# Mutating a nanobody against an MD-2-related lipid-recognition protein

The target was the MD-2-related lipid-recognition domain-containing protein from Obtectomera.

Target sequence: MKPLIIFCVLSLASCISSETPAAQCVGQEFDNLQERIQITPCGKSRCKLTKGSVTTVTFKFKPKTVVKSLTNNVYADIAGLPLPFLGVTGSDACPNVKKAEDGSPAPCPLQPDQEYVYTNSFPIEAYYPQVDLRVHWALHDGKRDVICFEVPAVITPGKKKAQLN

Starting nanobody, numbered sequentially along the chain: QVQLVESGGGLVQAGASLRLSCAASGSTYDERVIIKGWYRQAPGKQRELVAAIFVESDYTNYADSVKGRFTISRDRAKNMVYLQMNSLKPEDTAVYYCNFVRVVRGREQQSWGQGTQVTVSS

All structures and binding effects described here were computed rather than measured.

## Trial 1: tyrosine in place of Ile34, leucine in place of Phe54

With tyrosine in place of the binder's Ile34 and leucine in place of its Phe54, predicted binding fell far below that of the starting design. Ile34, in CDR1, had rested against target Val131, and Phe54, in CDR2, against target Tyr127, Tyr128 and Pro129. The variant could not be placed reliably on the target. Crowding at position 34 and loss of the ring at 54 were both plausible causes, and the starting design remained the incumbent.

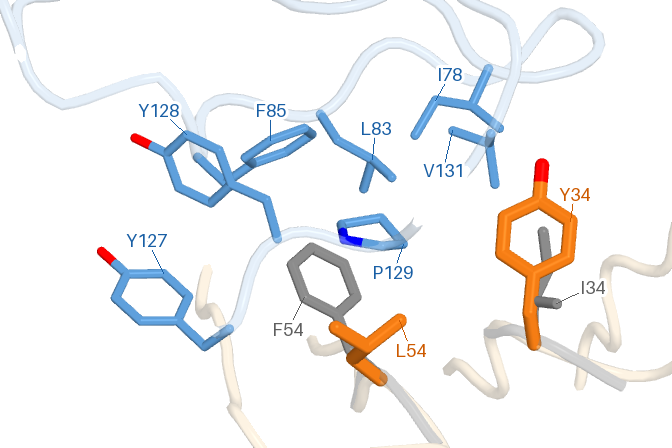
Tyrosine in place of Ile34 and leucine in place of Phe54, overlaid on the earlier pose, with old side chains gray, new ones orange and target residues, including Tyr127 and Val131, blue. Only one of the repeated predictions is pictured each time, with dashes for its possible hydrogen bonds; the text follows the consensus of the predictions, so the two can differ.

## Trial 2: phenylalanine in place of Asn61, asparagine in place of Gln110

Phenylalanine in place of the binder's Asn61, together with asparagine in place of its Gln110, pushed modelled binding upward. In CDR2, Asn61 had only grazed target Pro84, whereas Phe61 lay against target Leu83 and Phe85. In CDR3, Asn110 kept glutamine's hydrogen bond to the backbone of target Ala79 and its contact with target Leu81. Elsewhere, binder Glu108 gained packing against target Asp132, while binder Ile35 eased away from target Ile78.

A ring covering two nonpolar side chains offered a likely explanation, although the trial did not separate the mutations. Both were carried forward in the new incumbent.

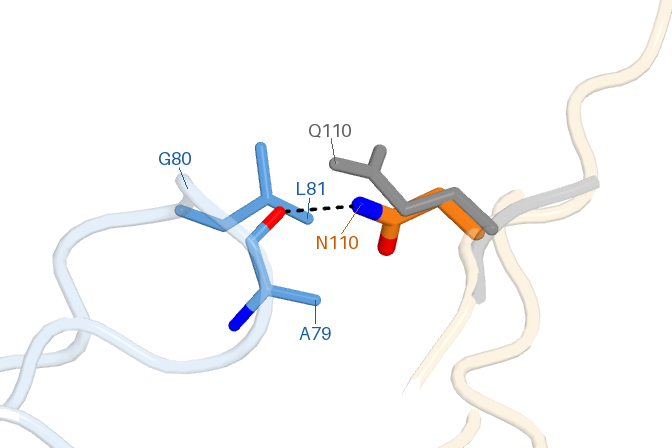
Asparagine in place of Gln110, beside target Ala79, Gly80 and Leu81.

## Trial 3: aspartate in place of Phe54

Computationally, the binder carrying aspartate in place of Phe54 bound far less favorably than the incumbent. In the incumbent, this ring touched target Phe85, Tyr127, Tyr128 and Pro129; with aspartate, no dependable pose emerged. Burying a carboxylate strips away its water, and this largely nonpolar patch probably offered little in return. Phe54 was retained.

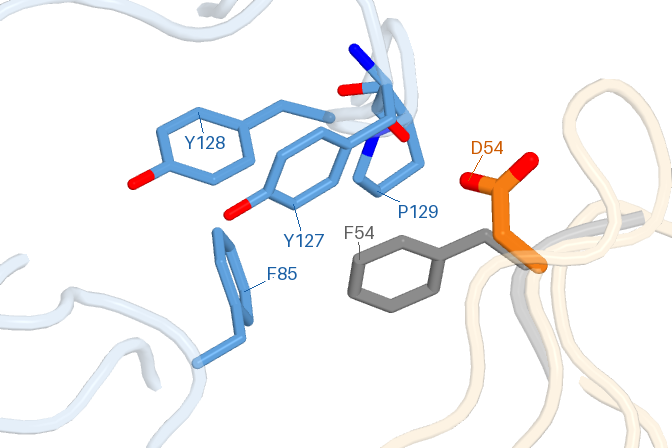
Aspartate in place of Phe54, overlaid on the earlier pose near target Phe85, Tyr127, Tyr128 and Pro129.

## Trial 4: arginine in place of both Ile34 and Ser57

Arginine in place of both Ile34 and Ser57 in the binder was expected to lower affinity sharply. Ile34 had contacted target Val131, while Ser57, in CDR2, had touched target Tyr127 and hydrogen-bonded to its backbone. The variant's position on the target was too uncertain to reveal new contacts. A long, charged side chain may have fitted poorly at either site, and neither was kept.

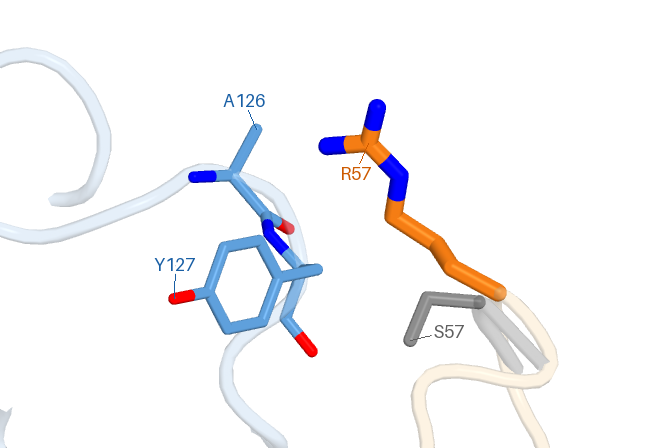
Arginine in place of Ser57, overlaid on the earlier pose near target Ala126 and Tyr127.

## Trial 5: leucine in place of Phe61, methionine in place of Glu108

The prediction for leucine in place of the binder's Phe61 and methionine in place of its Glu108 was a loss in binding. Leu61 met target Leu86 instead of Leu83 and Phe85, and binder Phe54 also lost target Phe85. In CDR3, Met108 still touched target Val131 and Asp132 and added Ile78. It removed the like-charge pairing with target Asp132, but also gave up glutamate's hydrogen bond to that residue's backbone.

Any relief from repulsion was apparently outweighed by the lost bond, the lost aromatic packing or both. The incumbent stood.

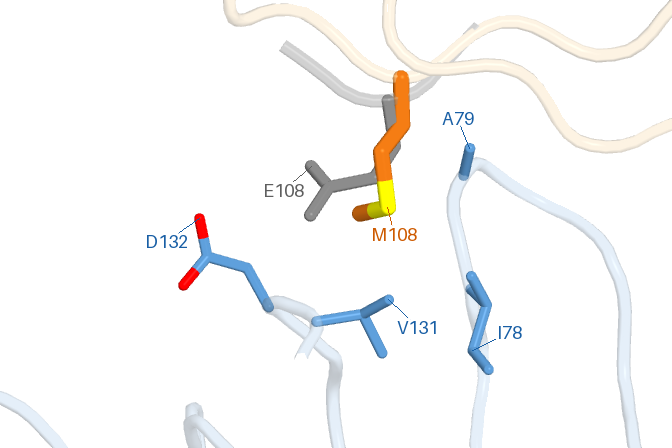
Methionine in place of Glu108, with target Ile78, Ala79, Val131 and Asp132.

## Trial 6: methionine in place of Tyr59

Predicted binding with methionine in place of the binder's Tyr59 worsened greatly. Both side chains at this CDR2 position touched target Tyr127, but in the variant binder Phe61 lost target Leu83. These modest changes did not fully explain so large a drop. A flexible chain may have supported the interface less well than a flat, rigid ring, and Tyr59 stayed.

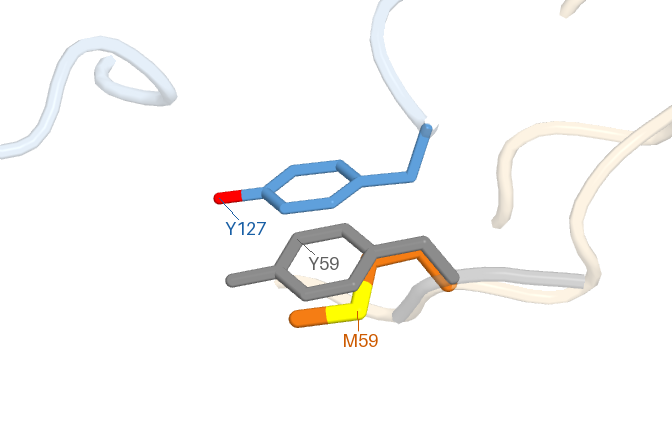
Methionine in place of Tyr59, beside target Tyr127.

## Trial 7: glycine in place of Phe54, arginine in place of Tyr59

With glycine in place of the binder's Phe54 and arginine in place of its Tyr59, computed binding was greatly reduced. Both original rings had contacted target Tyr127, with Phe54 also reaching target Phe85, Tyr128 and Pro129. No trustworthy complex was obtained, perhaps because glycine left a gap and arginine introduced charge beside it. Both mutations were discarded.

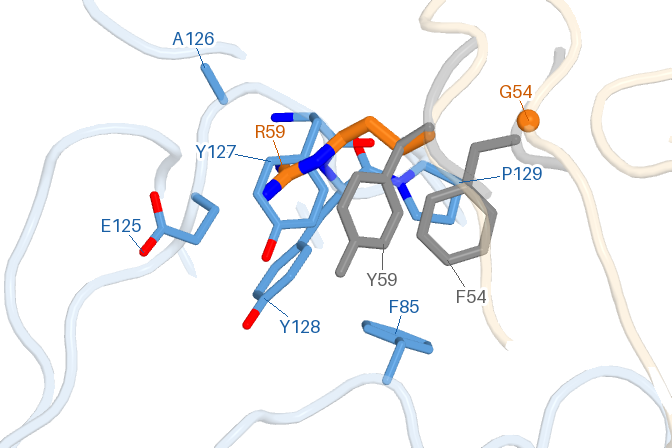
Glycine in place of Phe54 and arginine in place of Tyr59, overlaid on the earlier pose near target Phe85 and Glu125 through Pro129.

## Trial 8: isoleucine in place of Val101

Isoleucine in place of the binder's Val101 moved predicted binding upward. Valine at this CDR3 position had scarcely reached target Ile78, whereas isoleucine settled against both Ile78 and Leu81 on the target's strands. The extra methylene group probably filled a small hydrophobic gap while preserving valine's beta-branched shape. Ile101 joined Phe61 and Asn110 in the new incumbent.

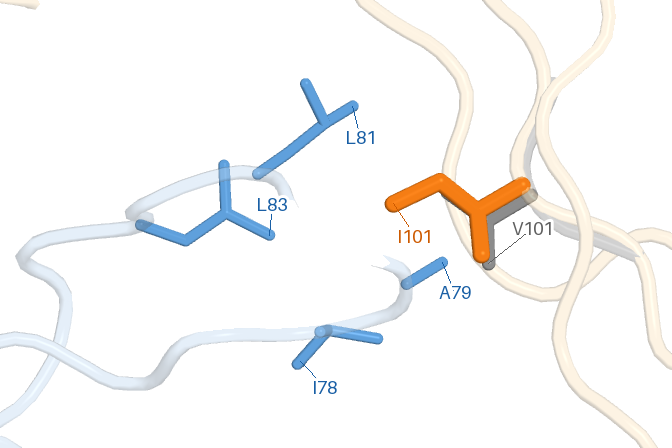
Isoleucine in place of Val101, with target Ile78, Ala79, Leu81 and Leu83.

## Trial 9: aspartate in place of Ser57

In the computation, the binder carrying aspartate in place of Ser57 bound less favorably than the incumbent. Aspartate still touched target Tyr127 but lacked the hydrogen bond to its backbone. Binder Phe54 lost target Tyr128, although binder Phe61 gained target Pro84. Serine's hydroxyl can donate a hydrogen bond and a charged carboxylate cannot, which may have accounted for the difference. Ser57 was kept.

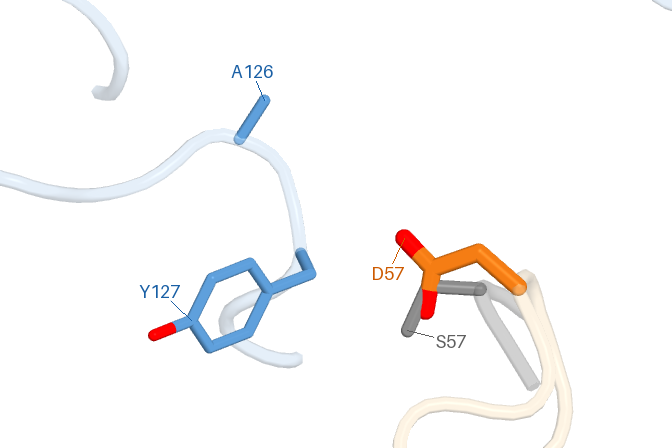
Aspartate in place of Ser57, beside target Ala126 and Tyr127.

## Trial 10: arginine in place of Tyr59

Arginine in place of Tyr59 in the binder, this time alone, was expected to lower affinity greatly. Contact with target Tyr127 persisted, but neighboring contacts suffered. Binder Phe54 lost target Phe85 and Tyr128, and binder Phe61 exchanged target Phe85 for Leu86. Together with the methionine result, this suggested that Tyr59 helped hold the other CDR2 rings against the target. The incumbent was unchanged.

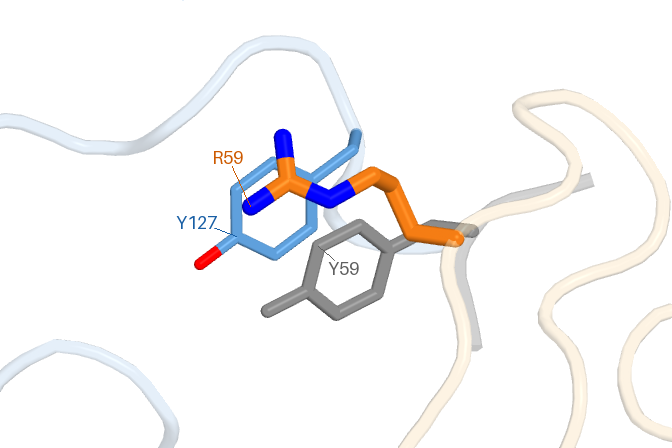
Arginine in place of Tyr59, beside target Tyr127.

## Trial 11: methionine in place of Phe61

The computed verdict on methionine in place of the binder's Phe61 was a loss in binding. Methionine lay against target Pro84 and Leu86 rather than Leu83 and Phe85. Binder Phe54 lost target Phe85 and binder Asn110 lost target Leu81, while binder Ile35 gained target Pro129.

Leucine had moved toward target Leu86 in much the same way. Hydrophobicity alone therefore seemed insufficient here, and the ring's shape probably mattered. Phe61 remained.

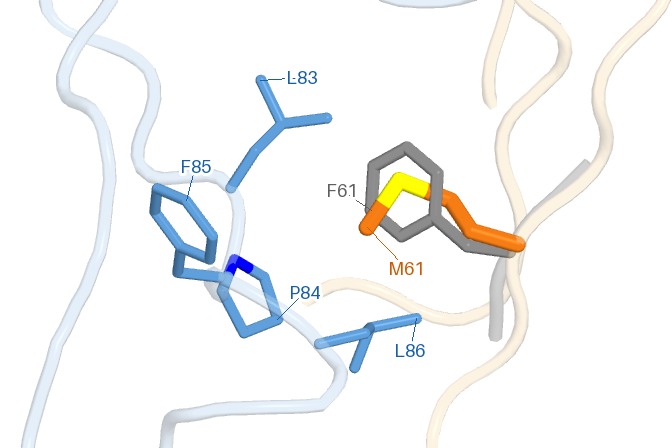
Methionine in place of Phe61, with target Leu83, Pro84, Phe85 and Leu86.

## Trial 12: isoleucine in place of Ser57

Modelled binding with isoleucine in place of the binder's Ser57 worsened. Isoleucine touched target Tyr127, but its side chain could not hydrogen-bond to the backbone, and the nanobody adopted a different pose. A charged and a nonpolar replacement had now each lost this bond and fared worse, suggesting that a small hydroxyl side chain suited the site. The mutation was dropped.

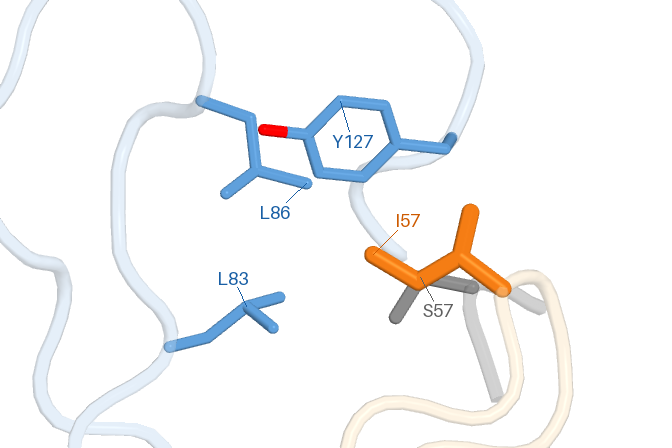
Isoleucine in place of Ser57, with the old binder overlaid on the new pose and target Leu83, Leu86 and Tyr127 drawn.

## Trial 13: valine in place of Ile35, serine in place of Glu56

With valine in place of the binder's Ile35 and serine in place of its Glu56, predicted binding was sharply reduced. Ile35, in CDR1, had brushed target Ile78, Leu83 and Pro129, and valine brushed only Leu83. Glu56, in CDR2, had lightly touched target Lys51, whereas serine made no lasting contact. Binder Phe61 gained target Pro84.

Such faint contacts did not explain the size of the drop. Attraction to the lysine or internal support from isoleucine may have been lost. Neither mutation was adopted.

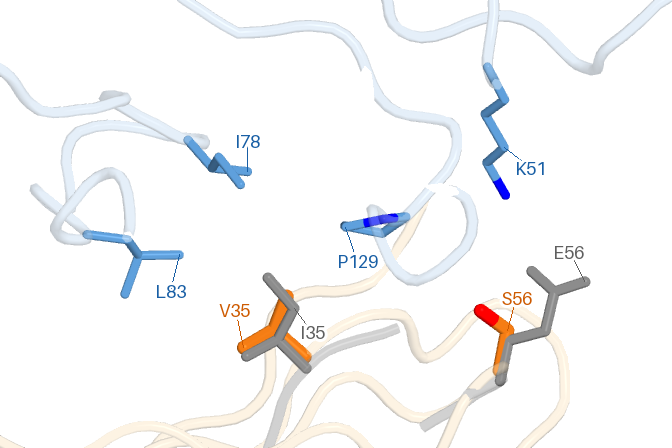
Valine in place of Ile35 and serine in place of Glu56, with target Lys51, Ile78, Leu83 and Pro129.

## Trial 14: tryptophan in place of Ile101

Tryptophan in place of the binder's Ile101 pushed computed binding steeply downward. It kept target Ile78 but traded Leu81 for Ala79, and the pose shifted. Binder Ile34, Ile35 and Phe54 gained target Pro129, Leu81 and Leu83, respectively. However, binder Leu49 lost target Leu83, binder Phe54 lost target Phe85, and binder Ser57 lost its hydrogen bond to target Tyr127.

The site apparently had room for a little more than valine, but not for a bulky indole ring. Ile101 was retained.

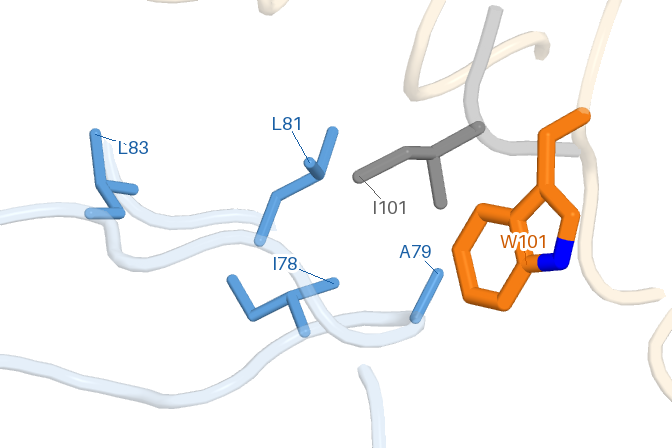
Tryptophan in place of Ile101, with target Ile78, Ala79, Leu81 and Leu83.

## Trial 15: tyrosine in place of Phe54, arginine in place of Tyr59

The binder carrying tyrosine in place of Phe54 and arginine in place of Tyr59 was predicted to bind much less favorably than the incumbent. Tyr54 kept target Tyr127, Tyr128 and Pro129, and Arg59 still touched target Tyr127. Binder Ile34 and Ile35 gained target Pro129, and binder Phe61 gained target Pro84. Yet target Phe85 lost its packing with binder positions 54 and 61, and binder Ser57's hydrogen bond disappeared.

Because Arg59 alone had been very costly, the effect of tyrosine's added hydroxyl could not be judged. The incumbent stood.

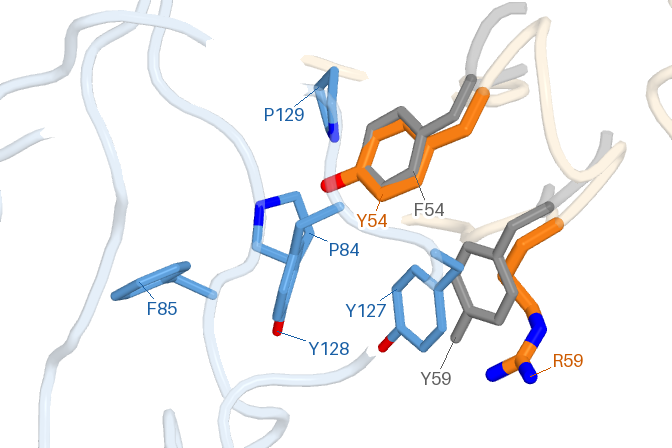
Tyrosine in place of Phe54 and arginine in place of Tyr59, with target Pro84, Phe85 and Tyr127 through Pro129.

## Trial 16: arginine in place of Tyr59, asparagine in place of Phe61

Arginine in place of Tyr59 and asparagine in place of Phe61 in the binder were expected to lower affinity greatly. Arg59 stayed against target Tyr127, while Asn61 met target Leu86 instead of Leu83 and Phe85. Binder Phe54 lost target Phe85 and Tyr128, and binder Ser57 lost its hydrogen bond. Removing two rings probably loosened the CDR2 interface, although Arg59 alone could have explained the outcome. Neither mutation was kept.

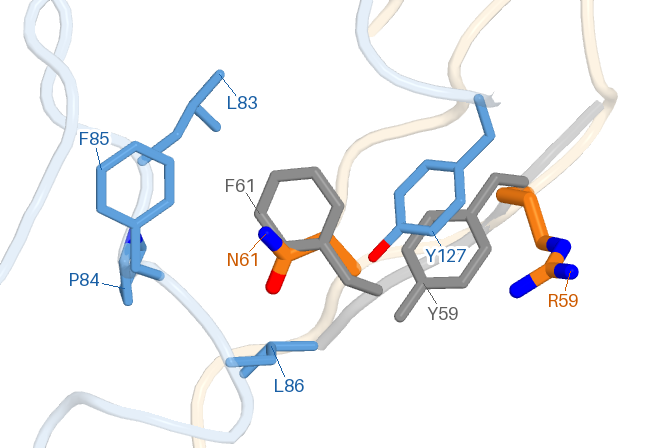
Arginine in place of Tyr59 and asparagine in place of Phe61, with target Leu83 through Leu86 and Tyr127.

## The nanobody with Phe61, Ile101 and Asn110

The best design overall carried phenylalanine in place of Asn61, isoleucine in place of Val101 and asparagine in place of Gln110. It was predicted to bind far better than the starting nanobody, and its interface was modelled with confidence.

Final sequence: QVQLVESGGGLVQAGASLRLSCAASGSTYDERVIIKGWYRQAPGKQRELVAAIFVESDYTFYADSVKGRFTISRDRAKNMVYLQMNSLKPEDTAVYYCNFIRVVRGREQNSWGQGTQVTVSS

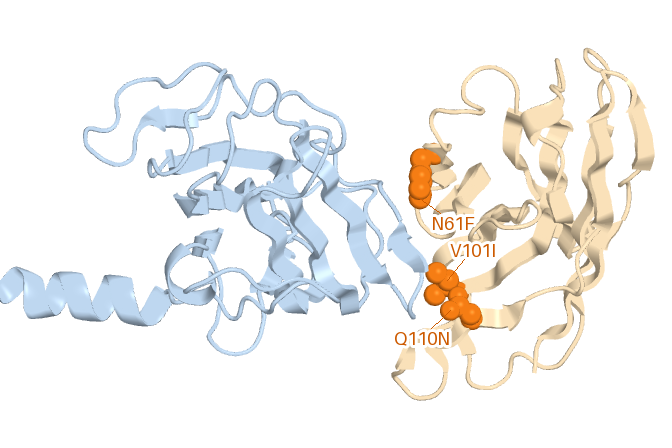
The whole final complex, with the target pale blue, the binder pale orange and the side chains that differ from the start as orange spheres.

## What the predictions favored for this target

Against the target's Leu83, Phe85 and loop from Tyr127 to Pro129, the predictions favored an aromatic CDR2: phenylalanine at binder positions 54 and 61 and tyrosine at 59, with a small, hydrogen-bonding serine at 57. Against target Ile78 and Leu81, they favored a medium-sized aliphatic side chain at binder position 101, where isoleucine surpassed both valine and tryptophan.

The favored design also placed the binder's untested framework residues Tyr39, Leu49 and Trp112 against target Leu81 or Leu83. Binder Ile34 covered target Val131, and binder Glu108 and Asn110 hydrogen-bonded to the target backbone. These three positions, like binder Ile35 and Glu56, were changed only alongside another mutation, so their individual value remained uncertain.

The predictions argued against replacing the CDR2 rings with charged or flexible side chains, giving up the Ser57 hydrogen bond, or overfilling binder position 101. A replacement that still touched the target often fared worse when its neighbors lost their contacts.